Side-chain substitutions in a minibinder against S-adenosylmethionine decarboxylase

The target was the cyanobacterial proenzyme of S-adenosylmethionine decarboxylase, an enzyme of polyamine biosynthesis. The binding site lay mainly across a face of β-strands, where hydrophobic side chains mingled with histidines and a few charged groups, and extended to nearby loops and a helix.

Target sequence: MQSYPVGDTPLVPVGRHCILELYDCPTHLLNNPVFIKQALEEAAKVAKSTLLSEVTHHFEPYGVTGLALLAESHISIHTWPEYGYIAVDIFTCGEYAEPEKACKYLVQAFQASSHTLLTLPRGKLSPEIQKRLEESLVLQVAEC

Starting binder, 77 residues: GPREKMEEYIAELDGFAEPKKSDLEKLVEIHGRFHDAQPRLRAEGTPQSLSDGFRLYFQFMDKFSAIMGKLAEIFQQ

The predicted pose of the binder on its target:
């Protein structure tokens, strides 16, 4: 929940949040933590971000969650090998970050047959900008 | 159900307002569990489940991103 003073419309930094879903990926790539770790490292480089740390977590019976902690925020990958499906979140706040390029890299690296990509501005926003974000989000996800 | 699980994982993030480097592994586990629940809520297919899905997802990401920002500072010290 947020609270805003009436009449206050400051300019604030905006992060970018890429929500990427990959479909019909080859199963053998999705249950391989080493490959996920390598994909995260390359995605960080492509996004022109500074990699600080990485963690992977295996889920029973299959599936990998990987996260790359960046100076600019983070990249996360969640796999469902049983469905050939991957959910990716990339959140950056840097002027130089190129998260959409990392998304394109991941589509190719996981050999996805199809994908969806939503790019959302995020951060502390004026009420006007926040309203536009909410309207855009509803429209984009309603098409899925 | 998945809504209650997502709410539980959001609440777990409150325990990491002052994170340490060693918390990163647990935070990644929580992130993964949250995302595992989200498609299940979407699969319910009701207007309420879709609305709850967006609300909960952005609540989680706001808190999680703030924690990651603090950890990034800690890792750079």
């Amino acid at each position: 929940m947020q609270s805003y003073p009436v009449g206050d419309t400051p300019l604030v930094p905006v992060g970018r949040h890429c929500i990427l879903e990959l479909y019909d990926c080859p199963t053998h790539l999705l249950n391989n933590p080493v490959f996920i770790k390598q994909a995260l490292e390359e995605a960080a480089k492509v996004a022109k971000s500074t990699l600080l740390s990485e963690v992977t977590h295996h889920f029973e019976p299959y599936g990998v969650t990987g996260l790359a902690l960046l100076a600019e925020s983070h990249i996360s990958i969640h796999t469902w090998p049983e469905y050939g499906y991957i959910a990716v979140d990339i959140f950056t706040c840097g002027e130089y970050a190129e998260p959409e390029k990392a998304c394109k890299y991941l589509v190719q690296a996981f050999q996805a047959s199809s994908h969806t990509l939503l790019t959302l501005p995020r951060g502390k926003l004026s009420p006007e900008i926040q309203k536009r974000l909410e309207e855009s989000l509803v429209l984009q996800v309603a098409e899925c | 159900g998945p809504r209650e699980k997502m709410e539980e994982y959001i609440a777990e993030l409150d325990g990491f307002a002052e994170p340490k480097k060693s918390d990163l592994e647990k935070l990644v586990e929580i992130h993964g569990r949250f995302h595992d629940a989200q498609p299940r809520l979407r699969a319910e297919g009701t207007p309420q489940s879709l609305s709850d899905g967006f609300r909960l997802y952005f609540q989680f990401m706001d808190k999680f991103s703030a924690i990651m920002g603090k950890l990034a500072e800690i890792f750079q010290q």

All structures and binding outcomes described here were computed rather than measured in a laboratory.

The binder met the target through its second and third helices. Each round altered the best design so far, called the incumbent, and was judged against it. All substitutions were in the binder, and residues belong to the binder unless identified as the target's.

Round 1. The A72L variant, modelled with the target, was seemingly a far weaker binder, and the starting design remained the incumbent. A72, on helix 3, had rested against target loop residue A71. With leucine, the binder could not be placed reliably, so the new contacts were unknown. A plausible inference is that there was room for a methyl group but little more.

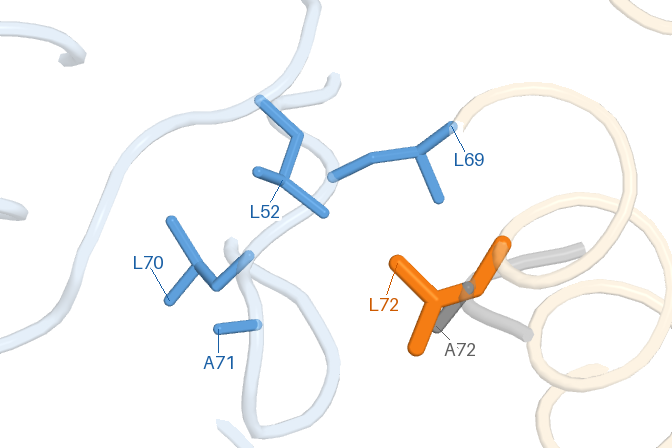
A72L beside target L52, L69, L70 and A71, with the old side chain gray, the new one orange and target residues blue. These views use one predicted model apiece and draw its polar contacts as dashes; the text follows the consensus of the predictions, so the two can differ.

Round 2. The binder carrying F54W was predicted to outperform the incumbent and replaced it. F54, on helix 3, had only grazed target V141, whereas tryptophan reached target I19 on the sheet. Nearby, Y57 gained packing against target D89. The larger indole ring probably covered hydrophobic surface that phenylalanine had left open.

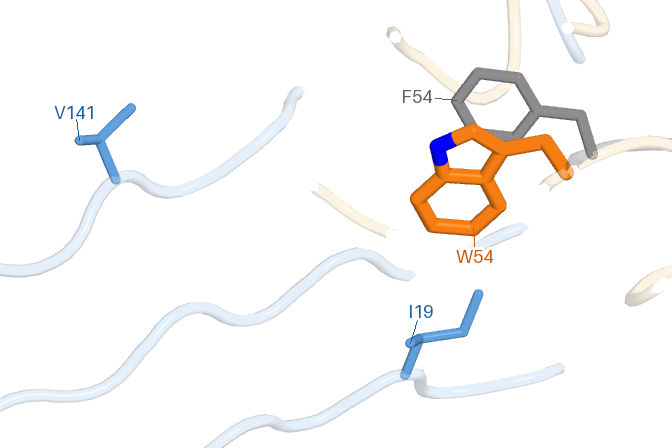
F54W with target I19 and V141.

Round 3. H31I/R42F improved computed affinity, and both substitutions were carried forward. On helix 2, H31 had hydrogen-bonded to target H78, while isoleucine only brushed target T65 and S76. R42F exchanged a salt bridge to target E21 for packing against target I19, E21, T116, L118 and L139. Covering this largely nonpolar patch may have outweighed the lost polar bonds, although neither substitution was tested alone.

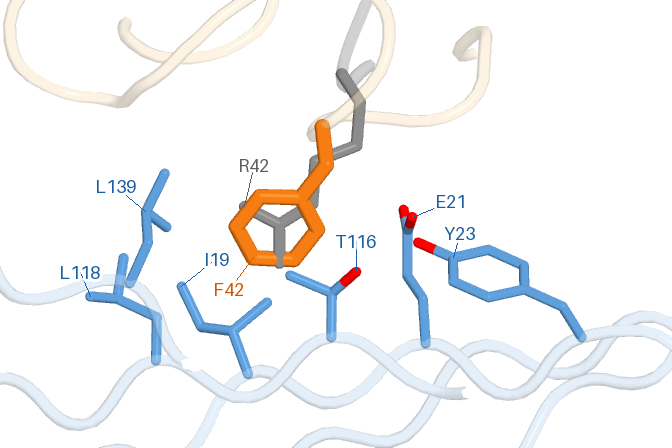
R42F with target I19, E21, Y23, T116, L118 and L139.

Round 4. In the presence of E29V/P39F, predicted binding appeared enhanced, and this variant became the incumbent. Position 29 lay against target H57 both before and after. P39 had by then no consistent contact, but phenylalanine settled among target W80, Y83 and Y85. Aromatic packing offered one explanation, and removing a proline from helix 2 or a charge from position 29 offered others. Their contributions could not be separated.

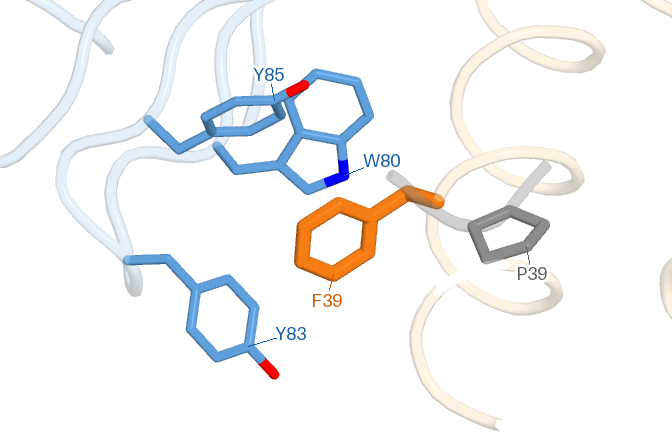
P39F with target W80, Y83 and Y85.

Round 5. The modelled V28F/F39Y variant was seemingly a much weaker binder and was discarded. V28 had nestled among target V55, H57, T65, G66 and L67, and F39 in the target's aromatic cluster. No dependable bound arrangement emerged for the variant. A phenyl ring may have overfilled the space at position 28, though burying a tyrosine hydroxyl at 39 could also have been costly.

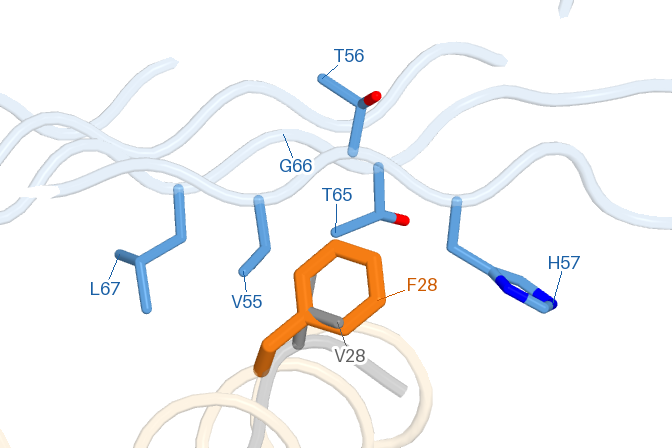
V28F with target V55, T56, H57, T65, G66 and L67.

Round 6. The binder carrying P47E/S65T roughly matched the incumbent in predicted binding and was not adopted. P47 had skimmed target A142, and glutamate found no lasting partner. Threonine at 65 leaned on target F91 just as serine had. A peripheral change and a conservative one apparently left the important interactions intact.

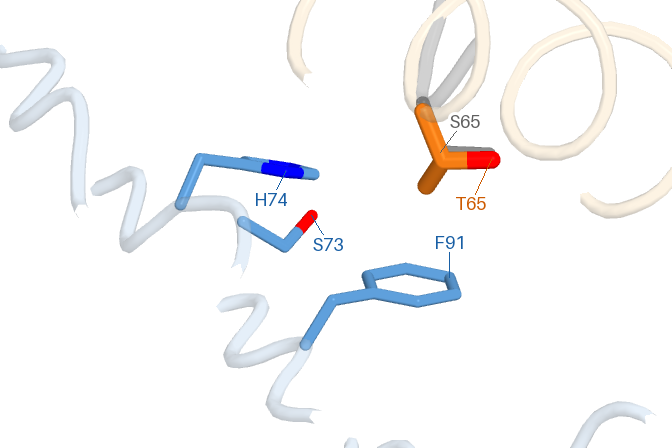
S65T with target S73, H74 and F91.

Round 7. V28H/H35N sharply weakened computed affinity, so the incumbent stood. H35 had hydrogen-bonded to target H78 and D89 and lain against target W80. The variant's placement was too uncertain to assign contacts. Asparagine may have been too short to keep those bonds, or histidine too bulky and polar for the snug site that valine had filled.

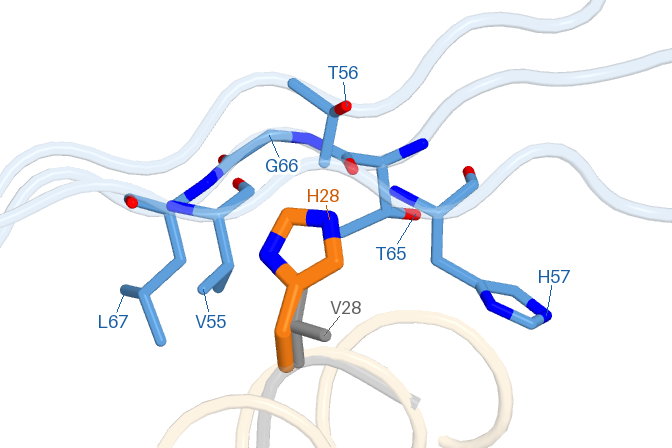
V28H, with the variant laid onto the earlier design's pose, near target V55, T56, H57, T65, G66 and L67.

Round 8. With G32Y, modelled binding appeared diminished, and glycine was retained. Glycine had made only glancing contact with target F59, T65 and H78. Tyrosine packed against the first two, but V28, V29 and R33 lost contacts with target G66, H57 and F59, respectively. The ring probably disturbed the close approach of helix 2, gaining contacts at its neighbours' expense.

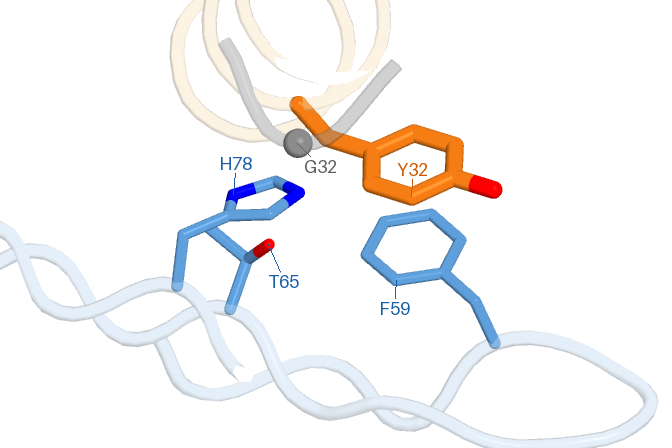
G32Y with target F59, T65 and H78.

Round 9. The S51T variant, modelled in the complex, seemed about as strong a binder as the incumbent, which stayed. Serine had lightly touched V138 and A142 on the target's helix, and threonine grazed only the former. The added methyl group apparently found little to bury.

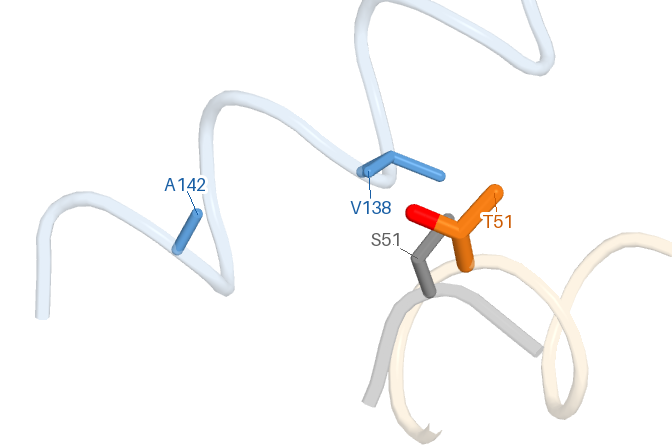
S51T with target V138 and A142.

Round 10. The binder carrying L50Y was predicted to bind about as well as the incumbent, and leucine was kept. L50 had rested on target A142, whereas tyrosine made no persistent contact. That this loss was tolerated suggested that the contact had contributed little.

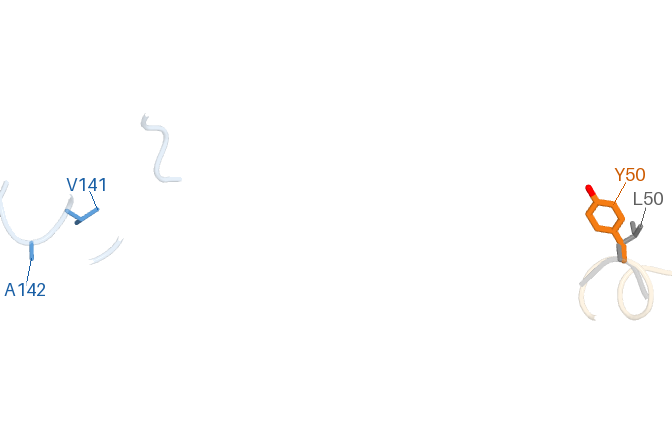
L50Y with target V141 and A142.

Round 11. W54V/Y57S lowered predicted affinity and was rejected. W54 had spanned target I19 on the sheet and target V138 and V141 on the helix, while valine reached only the target's helical E134, L137 and V138. Y57 had hydrogen-bonded to target H17 and D89 and packed against target I19, and serine kept none of these contacts. Both smaller side chains thus withdrew from the sheet, a likely cause of the decline, though the share of each was unknown.

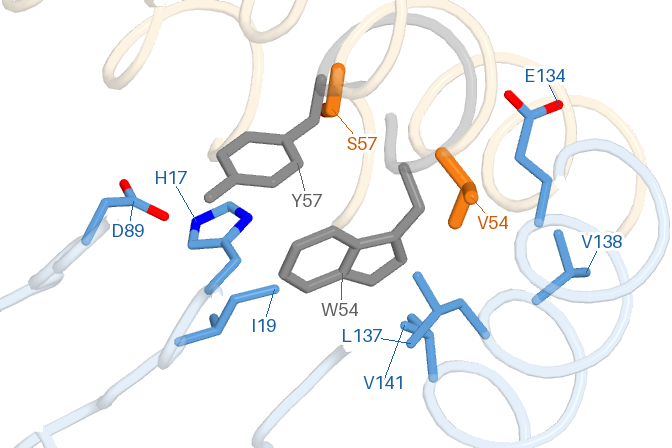
W54V/Y57S with target H17, I19, D89, E134, L137, V138 and V141.

Round 12. In the presence of M68E/Q76Y, computed binding appeared reduced, and the incumbent held. M68 had lain across target L67, L69 and H74. Glutamate touched target S73 and hydrogen-bonded to target H74, but left both leucines. Position 76 contacted target L52 with either side chain. Placing a charge beside a hydrophobic patch seemed the likelier liability, although the pairing left this unproven.

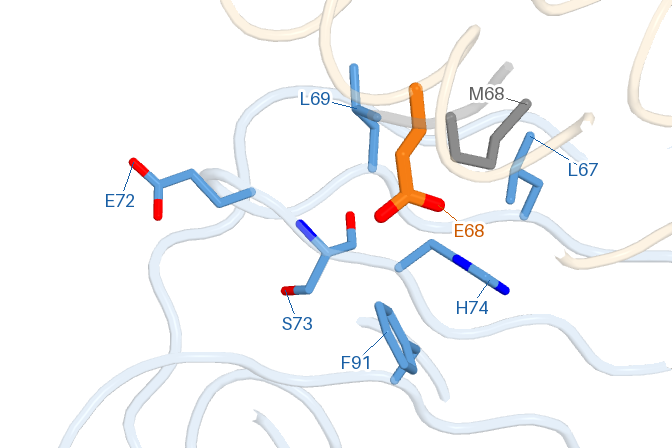
M68E with target L67, L69, E72, S73, H74 and F91.

Round 13. The modelled R33D/F64W variant was seemingly a weaker binder and was set aside. R33 had packed against target F59, which the shorter aspartate scarcely reached. Tryptophan kept the contacts of F64 with target L67 and H74 and added a hydrogen bond to the latter. Elsewhere, H35 lost its bond to target H78, and F58 parted from target H17 and V138. Either reduced reach at 33 or extra bulk at 64 could have been responsible.

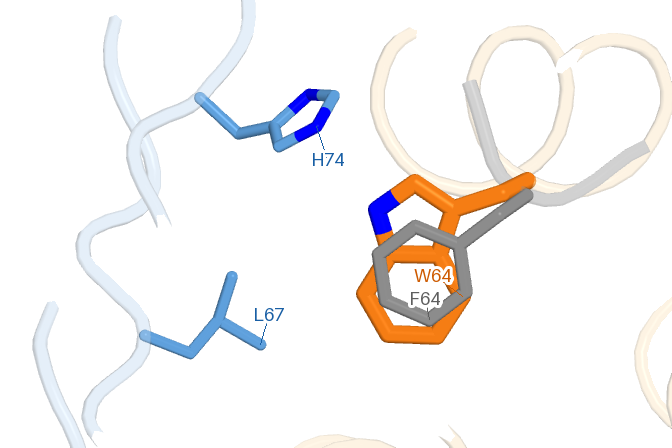
F64W with target L67 and H74.

Round 14. The binder carrying I31L/S65T was about level with the incumbent in predicted binding and did not replace it. Leucine at 31 contacted target T65 instead of target H78, and position 65 again stayed on target F91. The hydrogen bond from H35 to target H78 disappeared here too, suggesting that its loss alone did not explain the previous round.

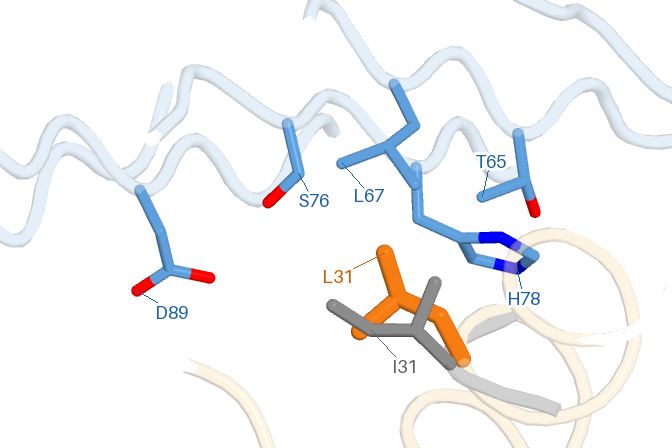
I31L with target T65, L67, S76, H78 and D89.

Round 15. F64I left computed affinity essentially as it was, and phenylalanine was retained. Isoleucine kept the contact with target H74 but gave up target L67. Meanwhile, I31 shifted from target H78 to target T65 and L67, perhaps compensating. An aromatic ring therefore seemed dispensable at position 64.

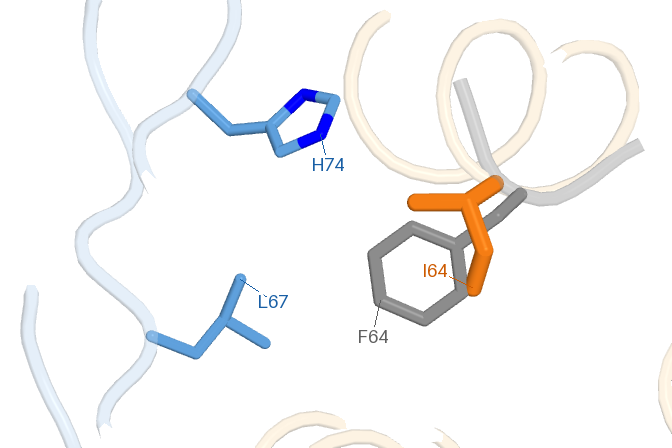
F64I with target L67 and H74.

Round 16. With V28E/V29E, predicted binding appeared diminished, and both valines stayed. Glutamate at 28 kept most of valine's neighbours and added hydrogen bonds to target H57, including its backbone. Glutamate at 29 lost contact with that histidine, and D36 lost its bond to target W80. Stripping water from a carboxylate at 28 may have cost more than the new bonds repaid, though that substitution was not isolated.

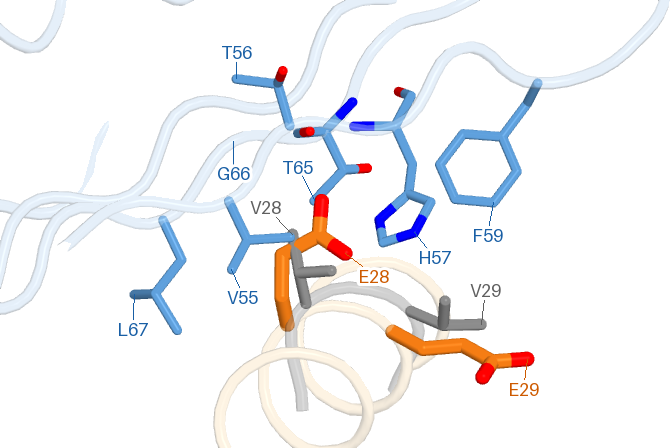
V28E/V29E with target V55, H57, F59, T65, G66 and L67.

The best design overall was the incumbent established in round 4. It carried E29V/H31I/P39F/R42F/F54W and was predicted to bind far better than the starting design, with a confidently modelled interface.

Final binder: GPREKMEEYIAELDGFAEPKKSDLEKLVVIIGRFHDAQFRLFAEGTPQSLSDGWRLYFQFMDKFSAIMGKLAEIFQQ

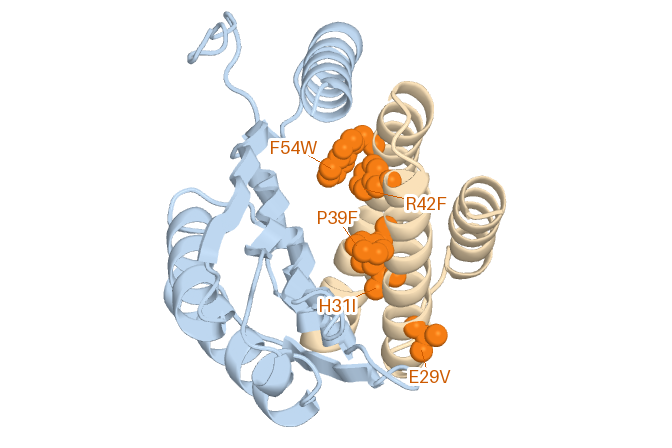
The whole final complex, with the target pale blue, the binder pale orange and side chains that differ from the start as orange spheres.

For this target, the predictions favored broad hydrophobic coverage around a few polar anchors. Tryptophan at 54, linking the target's sheet and helix, was the only individually demonstrated gain. Phenylalanines at 39 and 42 were favored together with valine at 29 and isoleucine at 31, respectively, although F42 was not among the final model's steady contacts. The polar anchors were H35 and Y57, both hydrogen-bonded to target D89, and the untested salt bridge from D62 to target R122. F58, M61, M68 and F75 extended the nonpolar surface along helix 3.

The predictions also favored small side chains where the helices approached the target closely: valine at 28, glycine at 32 and alanine at 72. Positions 47, 50, 51 and 65 tolerated the substitutions tried, as did 31 with leucine and 64 with isoleucine. The changes to avoid were added bulk at the close-fitting positions and, on the evidence of paired substitutions, charge at 28 or 68 and shorter side chains at 35, 54 or 57. New hydrogen bonds did not ensure better predicted binding when existing packing was lost.